User: What surface does this 88-residue minibinder cover on general stress protein 26 from Hyphomicrobiales?

Target: MANEEDTGKTQAELESHVWKLAEKIQFALYTARDGDGIVQWPLTANVDKEANAIYFLVDNGGTQYDHLARSPEVTLGFADHPKYVVVQGEAGISNDRAKIRELFSPFAKAWWDSADDPAIRLLTVVPWRAEYWDSGNSLVASAVMLTAAVTGTKPAVGEHAKVAM

Starting binder: MDIENAKELAELFKKEGFDVYPVEEEGKPKIVFKVNDDRTFTIELEDDDNYIIRVEKDLDDEVLSALNFAILVLKAYNPKAKVVIEVI

Predicted structure:
Amino acid sequence: MANEEDTGKTQAELESHVWKLAEKIQFALYTARDGDGIVQWPLTANVDKEANAIYFLVDNGGTQYDHLARSPEVTLGFADHPKYVVVQGEAGISNDRAKIRELFSPFAKAWWDSADDPAIRLLTVVPWRAEYWDSGNSLVASAVMLTAAVTGTKPAVGEHAKVAM
Amino acid sequence: MDIENAKELAELFKKEGFDVYPVEEEGKPKIVFKVNDDRTFTIELEDDDNYIIRVEKDLDDEVLSALNFAILVLKAYNPKAKVVIEVI
Repeated sequence: MANEEDTGKTQAELESHVWKLAEKIQFALYTARDGDGIVQWPLTANVDKEANAIYFLVDNGGTQYDHLARSPEVTLGFADHPKYVVVQGEAGISNDRAKIRELFSPFAKAWWDSADDPAIRLLTVVPWRAEYWDSGNSLVASAVMLTAAVTGTKPAVGEHAKVAM
Repeated sequence: MDIENAKELAELFKKEGFDVYPVEEEGKPKIVFKVNDDRTFTIELEDDDNYIIRVEKDLDDEVLSALNFAILVLKAYNPKAKVVIEVI
């Protein structure tokens, strides 16, 4: 289904635009299932196209991310009107202190005093599909399968993630 | 919200490229966001900034994507928007 609209762009070009836009916006609306319900909250993304990953520093104080054990699928929304990107991926929580320290910025000091705070955890989202909108022009709404990492990155959830980035 | 506000909200989503239309249920205007042939959800403005989205269970990826887009659009046009999702 990706690239079926006549945009004049290849799949690789569309994927590149999605990654660049997500990286520029950074602010993401996180949405996920929690049993029969939905949870959502804003997060600030650290986008890494080369790793096929979107990272978030989060607080592991309590049960906020317990839903991932039952349903690891998440949706991330990025908006810079009139442009929007919604990314579908699989998420996991880790205590990767090296990556946490690498990503810790002055911006993170609004939440934690230092990168060594033991409450900090790494939320990693491995994306497999995105949808891109540029609604200000009324020209294009495009769905993009994010496939860049299938041949070079292990899928997050076995075989069904073959089309994932 | 009244019917004119529902029509305005529907037009806002239509400008963003979404399949949305106003309805009135039990005398209450709201808009219907069509996710696909089988799935919809409704959006209602309770007051100036408080929105309720009502969506049926069986929340697949397409529905979650549409919910995320709807909230992004609402907040882009009303930065004060507060959105509550009710799963029914």

Advisor: It covers a face made mostly of strands, where the target's Leu29, Ile38, Tyr84, Val86 and Trp133 lie among polar residues such as Thr31, Arg33 and Gln88. The binder's second helix lies across it, flanked by contacts from the first helix, loops and the fifth strand. All structures and changes in binding here come from computation, not measurement.

User: With the start as the working design, what does Ser65Arg/Leu67Phe do?

Advisor: The predicted effect is strongly negative. In the binder's second helix, Ser65 hydrogen-bonds to target Glu131 and Leu67 grazes target Ile38. The variant has no reliable placement. Crowding is plausible, but neither mutation can be blamed alone.

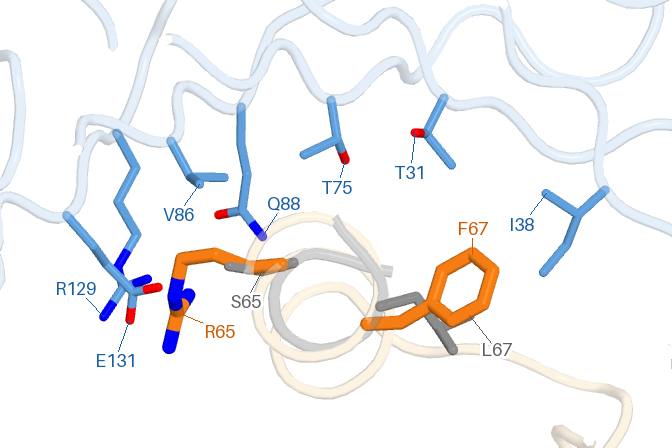
Ser65Arg/Leu67Phe is overlaid on the earlier pose, with old side chains gray, new ones orange, and target residues including Ile38 and Glu131 blue. The close-ups each come from a single predicted structure, whose polar contacts are dashed; the text follows the consensus of the predictions, so the two can differ.

User: What about Asp61Arg?

Advisor: Its predicted effect is negative. Binder Asp61, in the second helix, forms a salt bridge with target Arg33. Arginine keeps the backbone hydrogen bond to target Gln88 and reaches target Trp128, but the bridge goes, as does binder Leu59's packing against Arg33. A positive charge probably suits that neighborhood poorly.

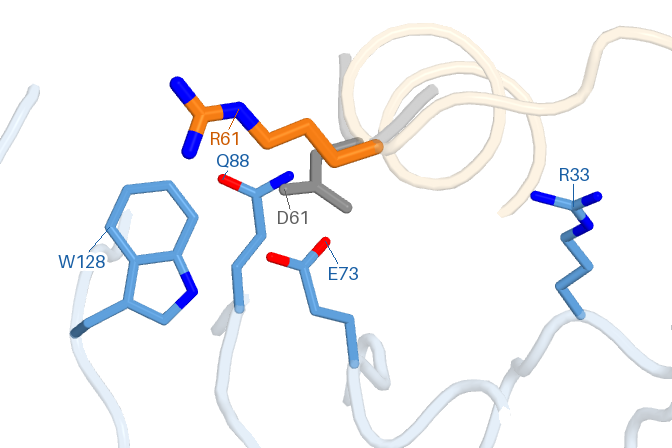
Asp61Arg is shown with target Arg33, Glu73, Gln88 and Trp128.

User: And Glu16Leu/Leu59Tyr?

Advisor: This design has a negative predicted effect. Binder Glu16, in the first helix, hydrogen-bonds to target Ser135 and, through its backbone, Trp133. Binder Leu59, in a loop, rests against target Arg33 and Ile38. The variant's position is uncertain, so its contacts offer no explanation.

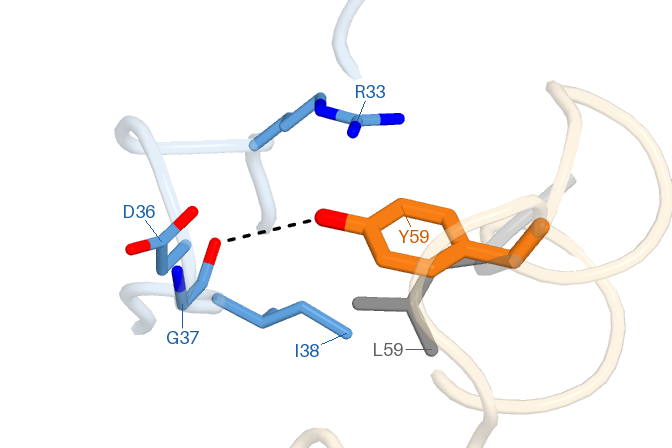
Leu59Tyr is shown with target Arg33, Asp36, Gly37 and Ile38.

User: How does Leu64Gln/Leu72Ala fare?

Advisor: The predicted effect is large and negative. Both leucines belong to the binder's second helix: Leu64 meets target Arg33 and Ile38, while Leu72 sits among target Leu29, Gly77, Ala79 and Tyr84. No dependable pose emerges, perhaps because one nonpolar contact turns polar while the other shrinks.

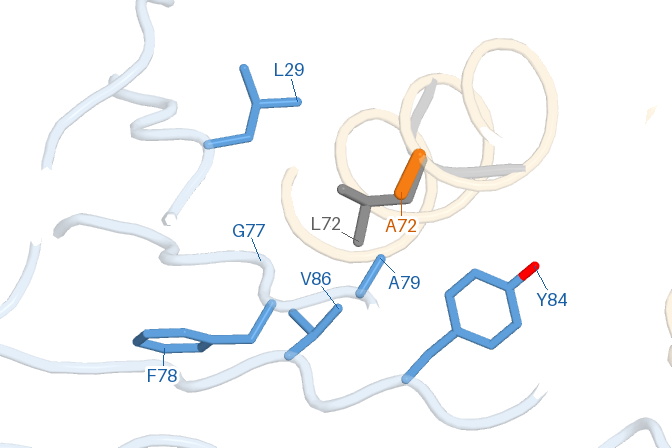
Leu72Ala is overlaid on the earlier pose beside target Leu29, Gly77, Ala79 and Tyr84.

User: What does Leu64Phe do alone?

Advisor: It has a strongly negative predicted effect, and the binder cannot be placed with confidence. Phenylalanine is still hydrophobic, so the space by target Arg33 and Ile38 may fit leucine's shape better than a rigid ring.

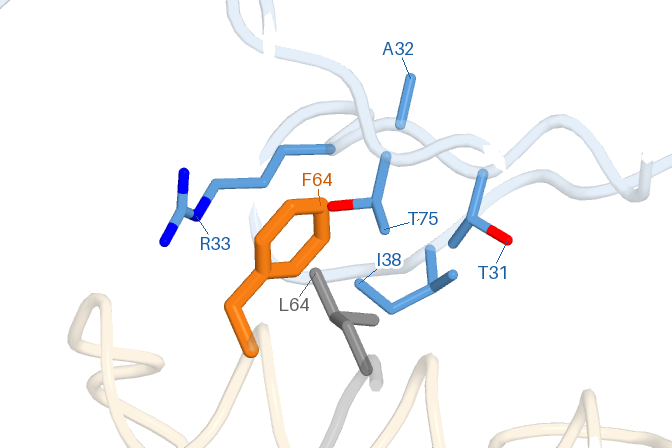
Leu64Phe is shown with target Thr31, Arg33, Ile38 and Thr75.

User: And Leu72Val/Ile85Val?

Advisor: Here too the predicted effect is strongly negative, with no trustworthy pose. Valine shortens both binder Leu72, which reaches target Gly77 and Ala79, and binder Ile85, which meets target Ile38 from the fifth strand. Either mutation could leave a gap.

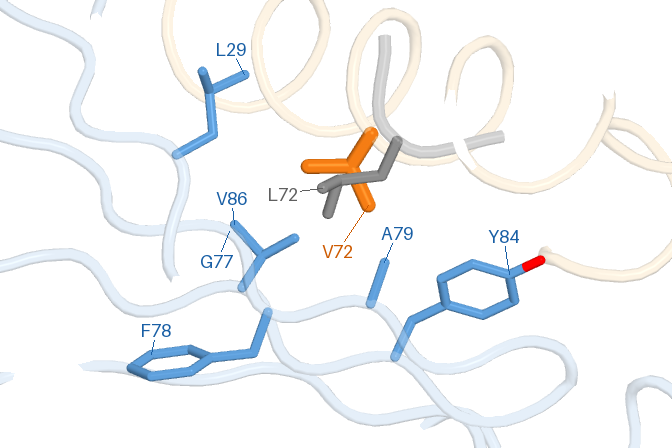
Leu72Val is shown with target Leu29, Gly77, Ala79 and Tyr84.

User: What happens with Tyr77Leu?

Advisor: A large negative effect is predicted. Binder Tyr77, in the second helix, leans against target His81, whereas the leucine variant has no settled position. The ring's reach or flat face may matter at this target loop.

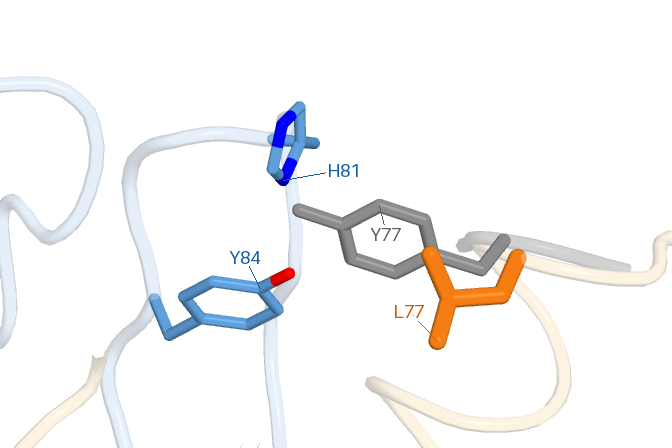
Tyr77Leu is overlaid on the earlier pose beside target His81 and Tyr84.

User: And Val73Leu?

Advisor: The predicted effect is sharply negative, so the start remains the working design. Binder Val73, on the same helix, touches target Tyr84. With leucine the placement becomes unreliable, suggesting little room for a longer side chain against that ring.

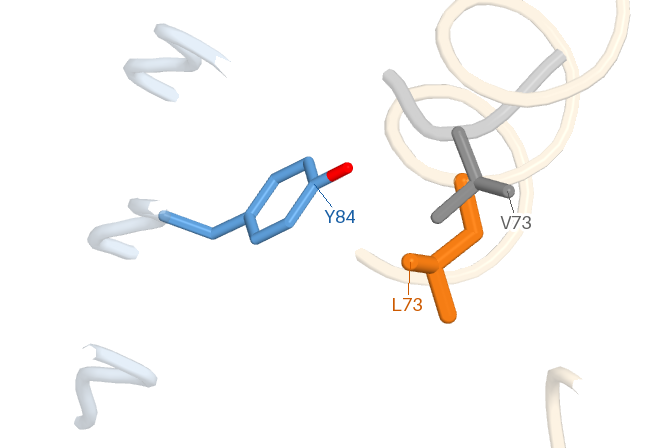
Val73Leu is shown with target Tyr84.

User: What about Phe69Leu?

Advisor: The predicted effect is strongly positive, and this becomes the working design. Binder Phe69, in the second helix, contacts target Tyr84, Val86, Glu131 and Trp133. Leucine keeps the hydrophobic partners and drops Glu131, while binder Ser65 moves its hydrogen bond from Glu131 to target Gln88. The smaller side chain may let the helix seat more comfortably.

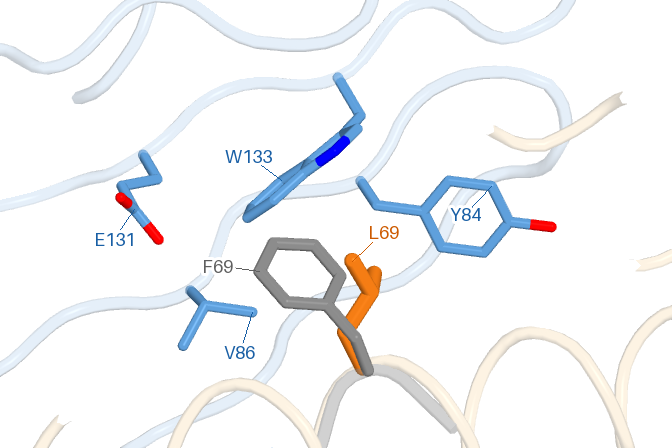
Phe69Leu is shown with target Tyr84, Val86, Glu131 and Trp133.

User: What does Asn68Leu do to that design?

Advisor: Its predicted effect is strongly negative. Binder Asn68, mid-helix, hydrogen-bonds to target Thr31 and the backbone of target Leu29. Leucine's side chain can make neither bond, and it meets target Tyr84 in a different binding pose. Those bonds probably help hold the helix in register.

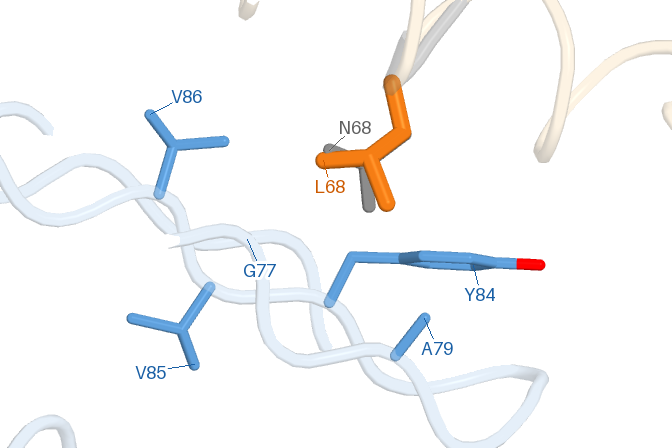
Asn68Leu is shown near target Gly77, Tyr84 and Val86, with the old binder overlaid on the new pose.

User: How about Leu64Gln/Leu69Tyr?

Advisor: The pair has a large negative predicted effect and yields no reliable pose. It puts a polar amide where binder Leu64 meets target Arg33 and Ile38, and returns a ring to the position facing target Tyr84, Val86 and Trp133. Either could be responsible.

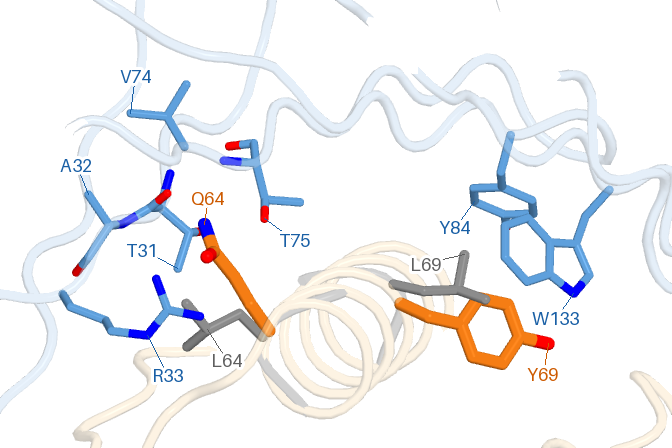
Leu64Gln/Leu69Tyr is overlaid on the earlier pose beside target Arg33, Tyr84 and Trp133.

User: And Glu16Leu/Leu59Phe?

Advisor: The predicted effect is positive, and both mutations join the working design. Binder Glu16 by now only brushes the target, whereas Leu16 makes a backbone hydrogen bond to target Trp133 and contacts target Leu139. Binder Phe59 keeps leucine's backbone bond to target Arg33 and its packing with Arg33 and Ile38, adding target Asp36.

The extra packing apparently outweighs losing binder Asp61's salt bridge to Arg33 and binder Ser65's bond to target Gln88. The earlier Glu16Leu/Leu59Tyr design still had Phe69, so the contrast cannot be pinned on tyrosine's hydroxyl alone.

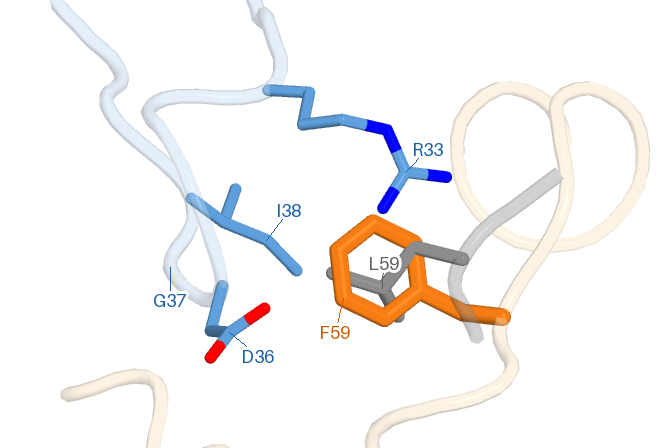
Leu59Phe is shown with target Arg33, Asp36, Gly37 and Ile38.

User: What comes of Glu62Asp/Leu72Trp?

Advisor: A strongly negative effect is predicted, and the pose is uncertain. Binder Glu62, in the second helix, only skims target Gln88, while binder Leu72 nestles over target Gly77 and Ala79. Tryptophan's bulk is the likelier cause, though the pair doesn't isolate it.

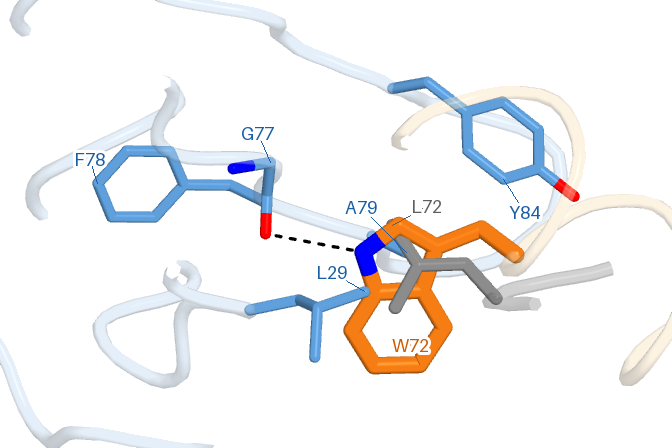
Leu72Trp is shown with target Leu29, Gly77, Ala79 and Tyr84.

User: And Glu62Leu/Leu69Ala?

Advisor: The predicted effect is heavily negative, again without a dependable placement. Alanine is probably too short to replace binder Leu69 against target Tyr84, Val86 and Trp133. Removing binder Glu62's charge near target Gln88 may also contribute.

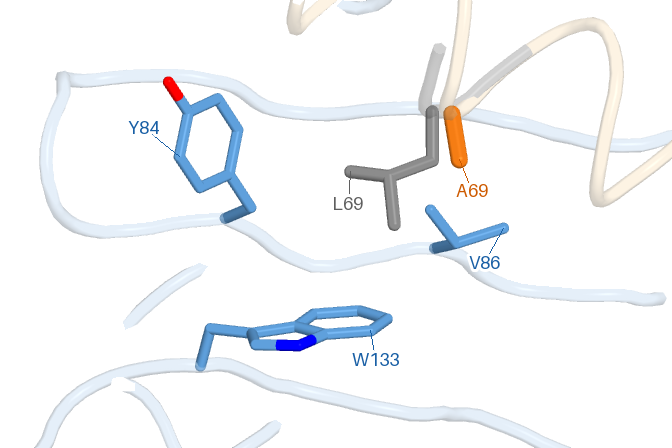
Leu69Ala is overlaid on the earlier pose beside target Tyr84, Val86 and Trp133.

User: What about Leu12Glu/Ser65Val?

Advisor: This has a positive predicted effect, and both are kept. Binder Ser65 has only glancing contacts at this point, whereas valine presses against target Val86 and Gln88. Binder position 12, in the first helix, goes from no consistent contact to grazing target His81.

Elsewhere, binder Leu16 loses its backbone bond to target Trp133 but gains packing with target Tyr84 and Ser135, and binder Phe18 meets Trp133. Binder Asp61 is no longer close to the like-charged target Glu73, and binder Asn68 loses a bond to target Thr75's backbone. Valine's nonpolar fit is a plausible explanation, but neither mutation is tested alone.

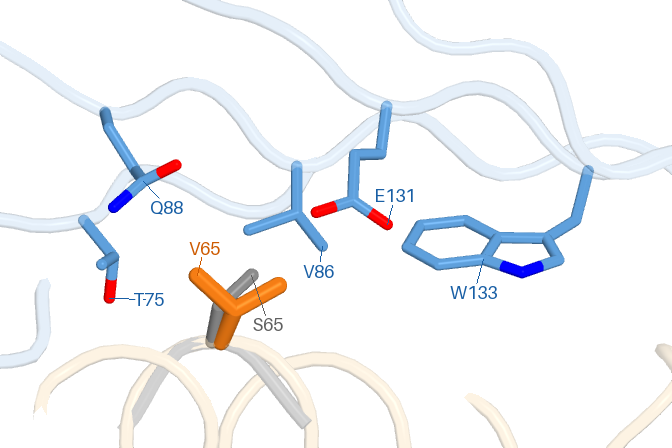
Ser65Val is shown with target Thr75, Val86, Gln88 and Glu131.

User: Which design is best overall?

Advisor: The one carrying Leu12Glu/Glu16Leu/Leu59Phe/Ser65Val/Phe69Leu. It is predicted to be far better than the start, with a confidently modelled interface.

Final binder: MDIENAKELAEEFKKLGFDVYPVEEEGKPKIVFKVNDDRTFTIELEDDDNYIIRVEKDFDDEVLVALNLAILVLKAYNPKAKVVIEVI

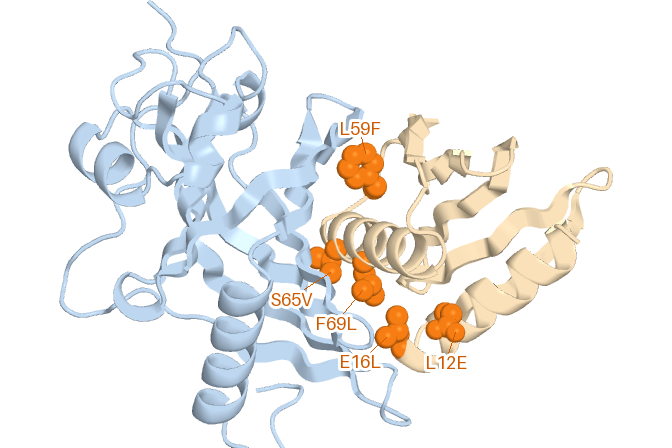
The final complex shows the target in pale blue, the binder in pale orange, and side chains that differ from the start as orange spheres.

User: What does this target want from a binder?

Advisor: The predictions favor a second helix with closely fitted aliphatic side chains: Leu64 against target Arg33 and Ile38, Val65 against Val86 and Gln88, Leu69 against Tyr84 and Trp133, Leu72 over Gly77 and Ala79, and Val73 against Tyr84. Among them, binder Asn68 supplies hydrogen bonds to target Leu29, Thr31 and Thr75.

On the flanks, they favor nonpolar cover: binder Leu16 and Phe18 at target Trp133, and binder Phe59, Ile85 and Val87 around target Ile38. They also favor keeping binder Tyr77, although the final contacts don't explain why.

In the binder, the predictions disfavor arginine at 61, phenylalanine at 64 or 69, and leucine at 68 or 73. Paired mutations suggest, less firmly, avoiding glutamine at 64, arginine at 65, alanine or tyrosine at 69, and either shrinking or enlarging Leu72.